# Nanobody replacements against a DUF1801 domain-containing protein

The target is the DUF1801 domain-containing protein from Hydrogenophaga sp. PAMC20947.

Target sequence: MTPFQSQAVAAKFASYPPEAREALLALREIAWETARSMPEVGGIEETLKWGEPAYGTKSKVGSTVRMDWKTRAPGSYALYFNCQTDLVETFRTLFPNDFVFEGNRALVFRLGETIPADSVAFCMAAAFSYHLNKKKQRSSAPRRSGR

Starting nanobody, numbered sequentially along the chain: DVQLVESGGGLVQAGGSLRLSCAASGFIFSEFAMYWGRQAPGKGREWVSGIFYLGDPKAYASSVKGRFTISRDNAKNTLYLQMNNLKPEDTALYYCVKVDKLDSDDSGGSRIYAYWGQGTQVTVSS

The structures and binding effects here are all computed, not measured, and only experiments could confirm them.

## 1. Positions 31, 35, 59 and 100

This mutant carries E to W at position 31 and Y to E at position 35 in CDR1, A to N at position 59 in CDR2, and D to F at position 100 in CDR3. Compared with the working design, the set is predicted to reduce affinity for the target, so it is dropped. In the working design, E31 lies against the target's K136, Y35 against L94 and F122, and A59 against F95 and F122, while D100 only grazes Q137. The mutant's own pose is too uncertain to read. A likely contributor is E35, which puts a charge where an aromatic ring met greasy residues.

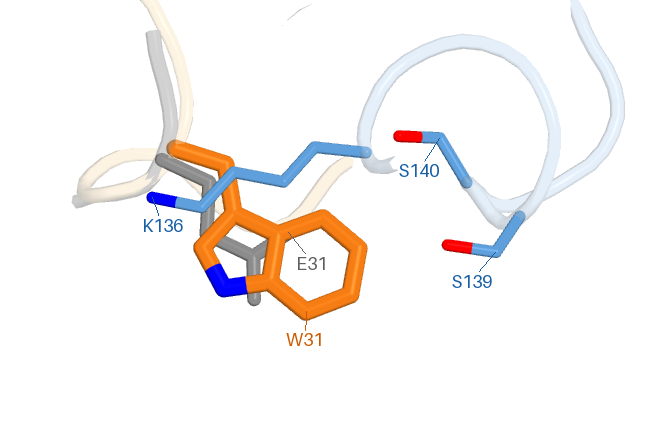
E to W at position 31, laid onto the earlier design's pose, near target residues K136, S139 and S140, with the old side chain in gray, the new one in orange and the target in blue. In every panel, a dashed line is a polar contact in that particular model; the description keeps to bonds found in a majority of the models.

## 2. Positions 35, 53, 104 and 115

Here the replacements are Y to T at position 35 (CDR1), Y to I at position 53 (CDR2), and S to I at position 104 and Y to F at position 115 (both CDR3). On prediction, this variant looks like a worse binder than the working design, which stays as it was. Y35 packs against the target's L94 and F122, Y53 stacks on N133 and hydrogen-bonds to it, and Y115 touches S145; S104 has no steady partner. No reliable contacts can be given for the new side chains. One plausible cost is at position 53, where isoleucine cannot make the hydrogen bond that tyrosine made.

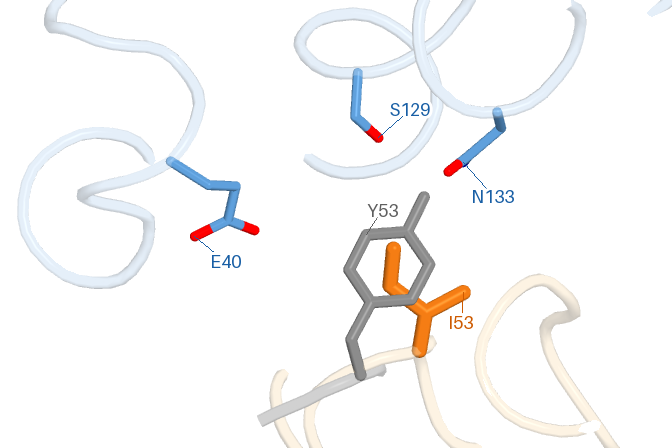
Y to I at position 53, with target residues E40, S129 and N133.

## 3. Positions 32 and 101

Two replacements: F to Y at position 32 in CDR1 and K to S at position 101 in CDR3. The way I see it, the pair is a loss for predicted binding, and neither change is kept. F32 rests on the target's Q137 and S140. K101 forms a salt bridge with D86, though it also sits near K134, a like charge. The modelled pose is not dependable enough to show what Y32 and S101 do instead. My inference is that the uncharged serine gives up the attraction to D86, but the pair doesn't separate that from the change at 32.

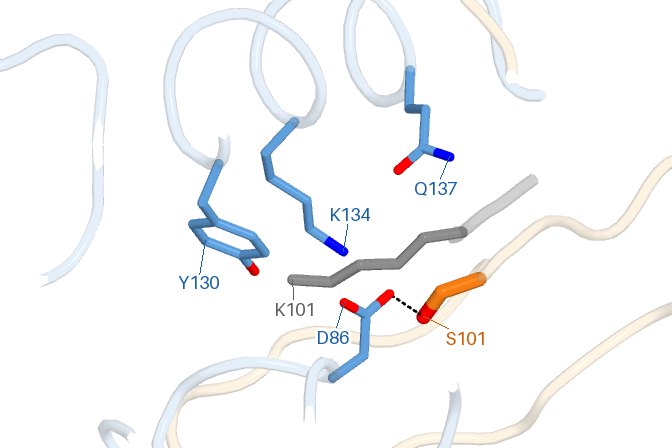
K to S at position 101, with target residues D86, Y130, K134 and Q137.

## 4. Positions 35, 52 and 101

This one combines Y to D at position 35 (CDR1), F to Y at position 52 (CDR2) and K to R at position 101 (CDR3). In silico, the combination should lower affinity for the target, and the working design is unchanged. Y35 sits on the target's L94 and F122; F52 fills a patch made by M38, F122, A125 and A126; K101 pairs with D86. The new contacts can't be trusted. Arginine keeps the positive charge at 101, so I'd sooner suspect D35, a charged side chain placed among greasy neighbors.

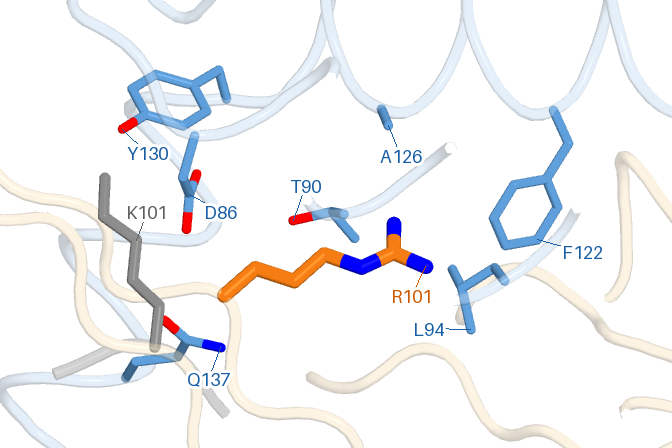
K to R at position 101, laid onto the earlier design's pose, with target residues D86, T90, L94, F122, A126, Y130 and Q137.

## 5. Positions 57 and 101

The replacements are P to I at position 57 in CDR2 and K to S at position 101 in CDR3. It seems that this pair, when placed in the working design, is inconsequential for predicted binding, and it is not carried forward. P57 packs on the target's A121, F122 and A125, and K101 holds its salt bridge with D86. The new pose is too doubtful for a contact-by-contact reading. Perhaps isoleucine, which is also hydrophobic, makes up for the charge lost at 101, but nothing here tests the two apart.

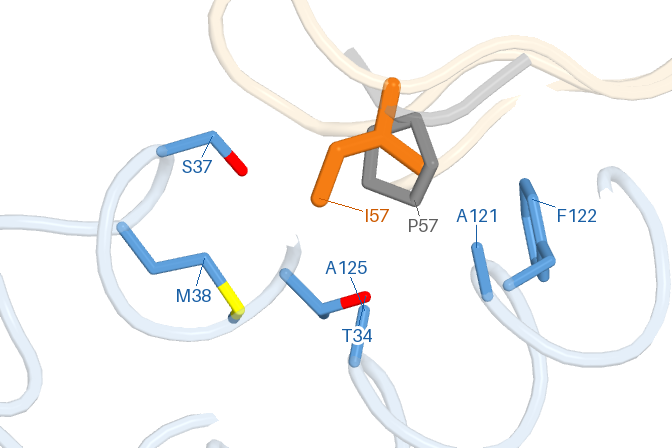
P to I at position 57, with target residues T34, S37, M38, A121, F122 and A125.

## 6. Positions 50, 57 and 100

Now G to R at position 50 and P to L at position 57, both in CDR2, join D to G at position 100 in CDR3. Predicted binding after these three replacements is weaker, so the working design stands. G50 only brushes the target's F122, P57 packs on A121, F122 and A125, and D100 barely reaches Q137. The mutant's contacts are unresolved. Leucine at 57 is still hydrophobic; the bigger break may be R50, which brings bulk and charge to a spot where glycine had no side chain at all.

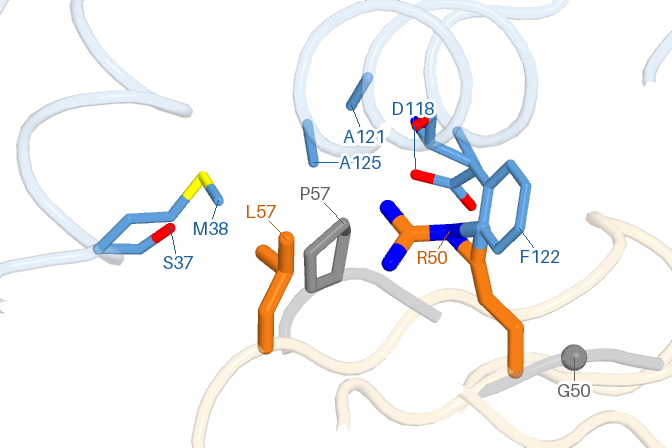
P to L at position 57 and G to R at position 50, with target residues S37, M38, D118, A121, F122 and A125.

## 7. Positions 59 and 115

This mutant has A to E at position 59 in CDR2 and Y to N at position 115 in CDR3. Compared with the working design, it is predicted to reduce affinity for the target, and it goes no further. A59 is a small side chain tucked against the target's F95 and F122, and Y115 leans on S145. Where the new side chains settle is unclear. Glutamate is larger than alanine and charged, a poor match for two phenylalanines, though the change at 115 may contribute too.

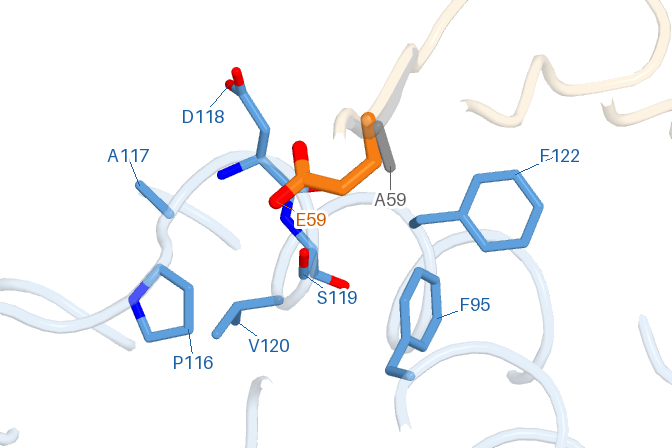
A to E at position 59, laid onto the earlier design's pose, with target residues F95, P116, A117, D118, S119, V120 and F122.

## 8. Positions 52, 103, 104 and 115

Four replacements: F to V at position 52 in CDR2, then D to R at position 103, S to P at position 104 and Y to L at position 115, all in CDR3. On prediction, the variant looks like a worse binder than the working design, which again stays put. F52 covers the target's M38, F122, A125 and A126; D103 makes a salt bridge with R138; Y115 touches S145; S104 has no lasting contact. The replacement contacts remain undefined. Arginine at 103 would likely turn an attraction to R138 into a repulsion, but the other changes can't be excluded.

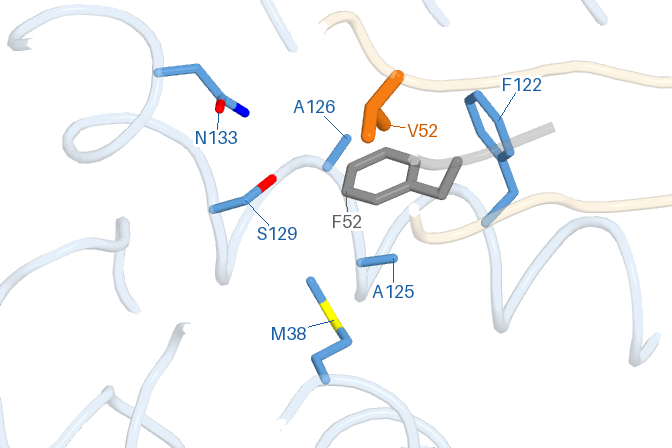
F to V at position 52, with target residues M38, F122, A125, A126, S129 and N133.

## 9. Positions 52, 54 and 57

All three replacements are in CDR2: F to M at position 52, L to N at position 54 and P to I at position 57. The way I see it, the trio is a large gain for predicted binding, and it becomes the working design. M52 keeps F122 and A125 of the target but drops M38 and A126. I57 keeps A121, F122 and A125 and adds M38. N54 only skims S37 and E40, where L54 skimmed E40. The pose shifts, bringing Y53 onto M38 and L132 and K101 onto Y130. Isoleucine's fuller hydrophobic surface may help at 57, but the three changes aren't separated.

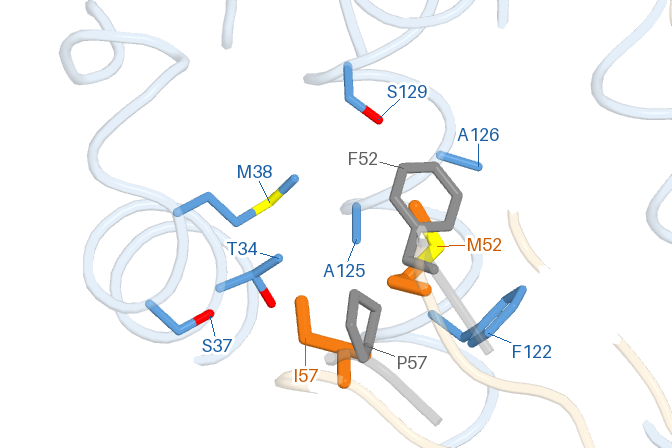
F to M at position 52 and P to I at position 57, with target residues T34, S37, M38, F122, A125, A126 and S129.

## 10. Positions 32 and 101

F to Y at position 32 (CDR1) and K to S at position 101 (CDR3) are now made together in the new working design. In silico, the pair should lower affinity for the target, so F32 and K101 stay. F32 grazes the target's N133, and Y32 grazes K136 instead. K101 packs on D86 and Y130; S101 still packs on D86 and hydrogen-bonds to it, but loses Y130. The likeliest reason is that serine, shorter and uncharged, is a weaker partner for this acidic spot than lysine.

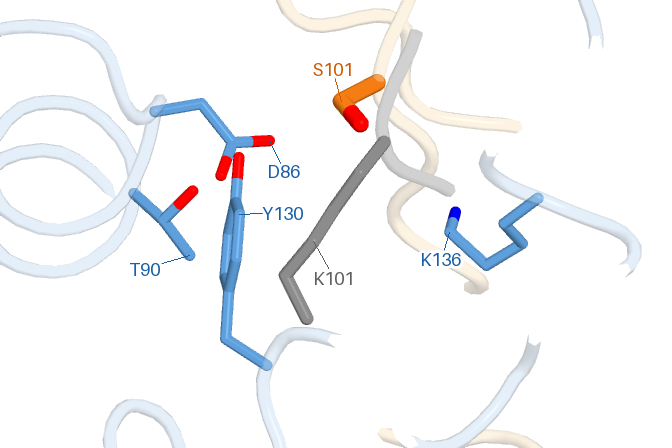
K to S at position 101, with target residues D86, T90, Y130 and K136.

## 11. Positions 31 and 33

Both replacements are in CDR1: E to A at position 31 and A to N at position 33. It seems that the pair, when placed in the working design, is favorable to predicted binding, and both are carried forward. E31 hardly met the target's N133, whereas A31 packs on K136 and Q137, and its backbone hydrogen-bonds to Q137. N33 makes only light contact with F122, A126 and N133. As the pose shifts, I28 gains S140, while Y53 leaves M38 and L132, and K101 leaves Y130. Perhaps the smaller alanine lets this stretch of CDR1 sit closer to the target.

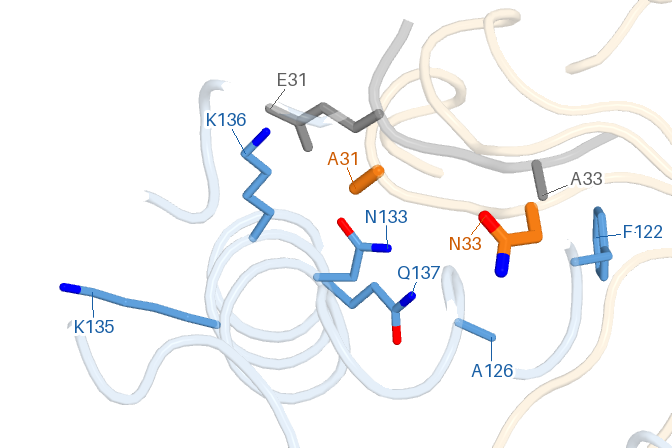
E to A at position 31 and A to N at position 33, with target residues F122, A126, N133, K135, K136 and Q137.

## 12. Positions 28, 31, 32 and 109

CDR1 takes I to T at position 28, A to D at position 31 and F to Y at position 32; CDR3 takes G to S at position 109. Predicted binding after these replacements is much weaker, and all four are discarded. D31 gains a salt bridge with the target's K136 but loses Q137, including the backbone hydrogen bond. T28 loses S140, Y32 still packs on Q137, and S109, like G109, touches nothing steadily. Elsewhere, Y53 loses S129 and I112 trades T93 for T90. The new charge pair apparently doesn't repay the other losses, though the contacts hardly account for so large a drop.

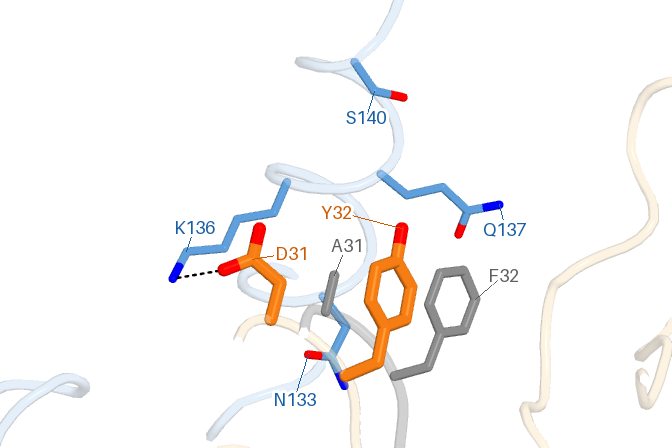
A to D at position 31 and F to Y at position 32, with target residues N133, K136, Q137 and S140.

## 13. Positions 53 and 108

This mutant pairs Y to G at position 53 in CDR2 with G to R at position 108 in CDR3. Compared with the working design, it is predicted to reduce affinity for the target, so Y53 and G108 remain. Y53 hydrogen-bonds to the target's E40 and packs on S129 and N133; G53 keeps none of that. Position 108 has no steady contact before or after. The pose shifts too, with W47 swapping L94 for S119 while V99 and I112 pick up T90. The simplest reading is that glycine has no side chain to fill the space tyrosine occupied.

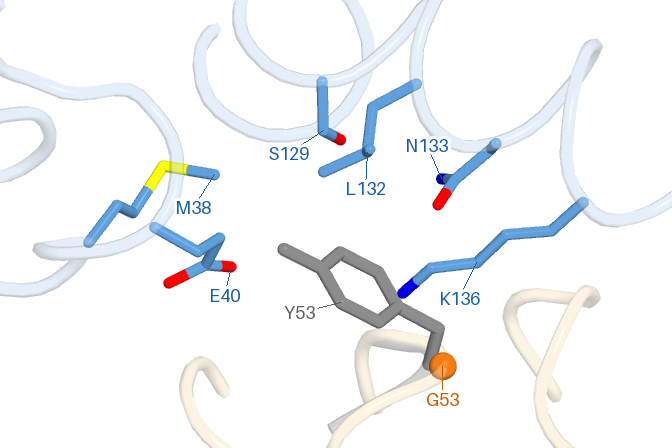
Y to G at position 53, with target residues M38, E40, S129, L132, N133 and K136.

## 14. Positions 53 and 101

The replacements are Y to Q at position 53 (CDR2) and K to Y at position 101 (CDR3). On prediction, this variant looks like a much worse binder than the working design, which is retained. Y53 hydrogen-bonds to the target's E40 and packs on S129 and N133, and K101 packs on D86. The new arrangement is too uncertain to describe. Glutamine lacks the aromatic ring at 53, and tyrosine lacks the positive charge at 101; either loss, or both, could matter.

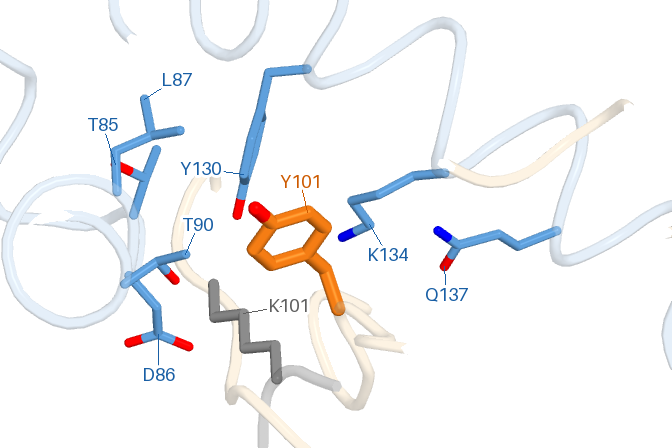
K to Y at position 101, with target residues T85, D86, L87, T90, Y130, K134 and Q137.

## 15. Positions 32 and 56

Here F to Y at position 32 in CDR1 comes with D to N at position 56 in CDR2. The way I see it, the pair is a gain for predicted binding, and both replacements join the working design. Y32 packs on the target's Q137 just as F32 did, and N56 brushes S37 just as D56 did. The only clear addition is V99 reaching T90. These contacts don't really explain the improvement.

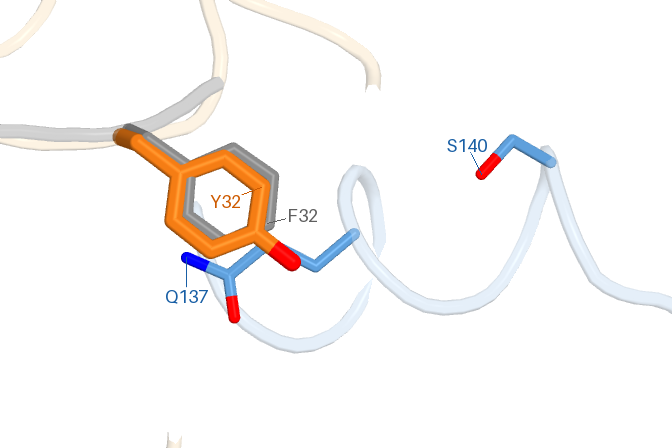
F to Y at position 32, with target residues Q137 and S140.

## 16. Positions 50, 99, 101 and 110

One CDR2 replacement, G to I at position 50, joins three in CDR3: V to F at position 99, K to L at position 101 and S to A at position 110. In silico, the set should lower affinity for the target by a wide margin, and none of it is kept. I50 gains L94, F95 and F122 of the target, and F99 keeps T90 and L94. L101 finds T90 but gives up D86 and a side-chain hydrogen bond to the backbone of Q84; A110 loses a similar bond to Q84. The pose shifts, and N56 now bonds to the backbone of S37, but Y35 and A59 leave F122. Added greasy contact probably doesn't replace the lost polar ones.

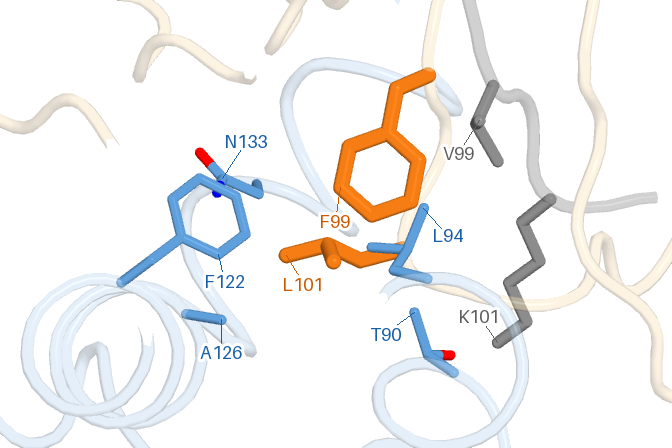
K to L at position 101 and V to F at position 99, with the old binder laid onto the new pose and target residues T90, L94, F122, A126 and N133.

## 17. Positions 53, 99, 109 and 110

The replacements are Y to F at position 53 in CDR2, and V to I at position 99, G to R at position 109 and S to D at position 110 in CDR3. It seems that this set, when placed in the working design, is favorable to predicted binding, and all four are adopted. F53 loses the hydrogen bond to the target's E40 but still packs there and adds M38. I99 touches T90 and L94 more lightly than V99 did. R109 packs on Q84 and bonds to it through its backbone. D110 forms a salt bridge with K134 and a hydrogen bond to Y130, despite sitting near the like-charged D86. That new charge pairing is a reasonable explanation, though not an isolated one.

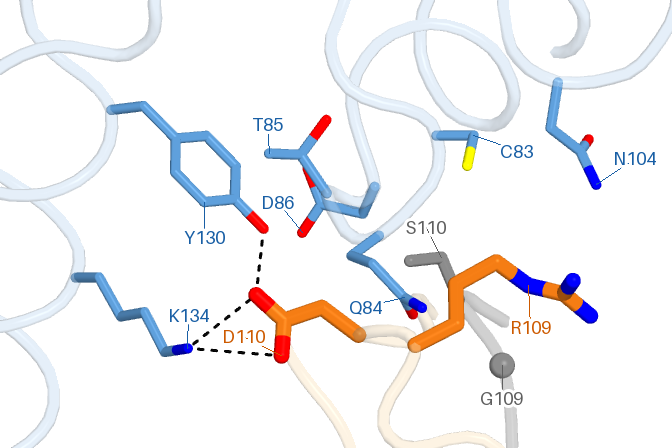
S to D at position 110 and G to R at position 109, with target residues C83, Q84, T85, D86, N104, Y130 and K134.

## The final design

The last mutant is the overall best, predicted to bind far better than the starting nanobody.

Final sequence: DVQLVESGGGLVQAGGSLRLSCAASGFIFSAYNMYWGRQAPGKGREWVSGIMFNGNIKAYASSVKGRFTISRDNAKNTLYLQMNNLKPEDTALYYCVKIDKLDSDDSGRDRIYAYWGQGTQVTVSS

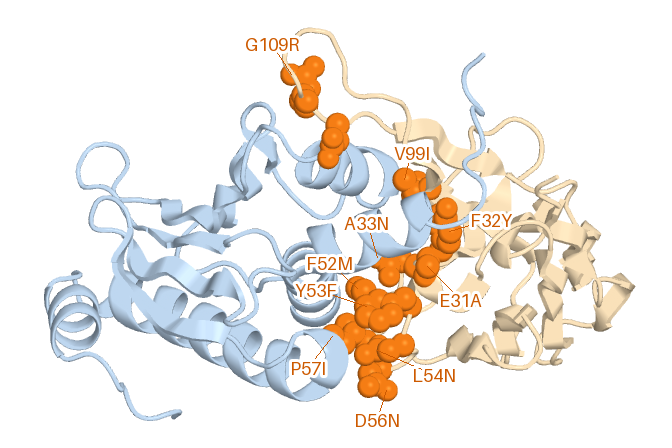
The whole final complex, with the target in pale blue, the binder in pale orange and the side chains that differ from the start as orange spheres.

## What this target wants from a binder

The predictions favor a hydrophobic center around the target's M38, L94, F95 and F122. Binder positions 35, 47, 52, 57 and 59 cover it. Keep Y at 35, since every set with a polar or charged residue there fares worse, and keep 59 small and uncharged. Methionine at 52 and isoleucine at 57 belong to the most improved set, though their shares are unknown. Position 53 favors an aromatic side chain: the sets with I, G or Q all lose ground, while F arrives in a gain.

Around that center, match polarity and charge. N54 and N56 end up hydrogen-bonding to the backbone of S37. K65 and K101 pair with the acidic D118 and D86, and D110 pairs with K134. Lysine looks safest at 101, because no replacement there improves the design, though each was tested alongside others. At 31, small alanine comes with a gain, while the sets with W or D do worse.

Avoid charge against the greasy center, bulk at 50, and like charges facing each other, such as arginine at 103 near R138. Most of these lessons come from combined replacements, so single changes would be the natural next check.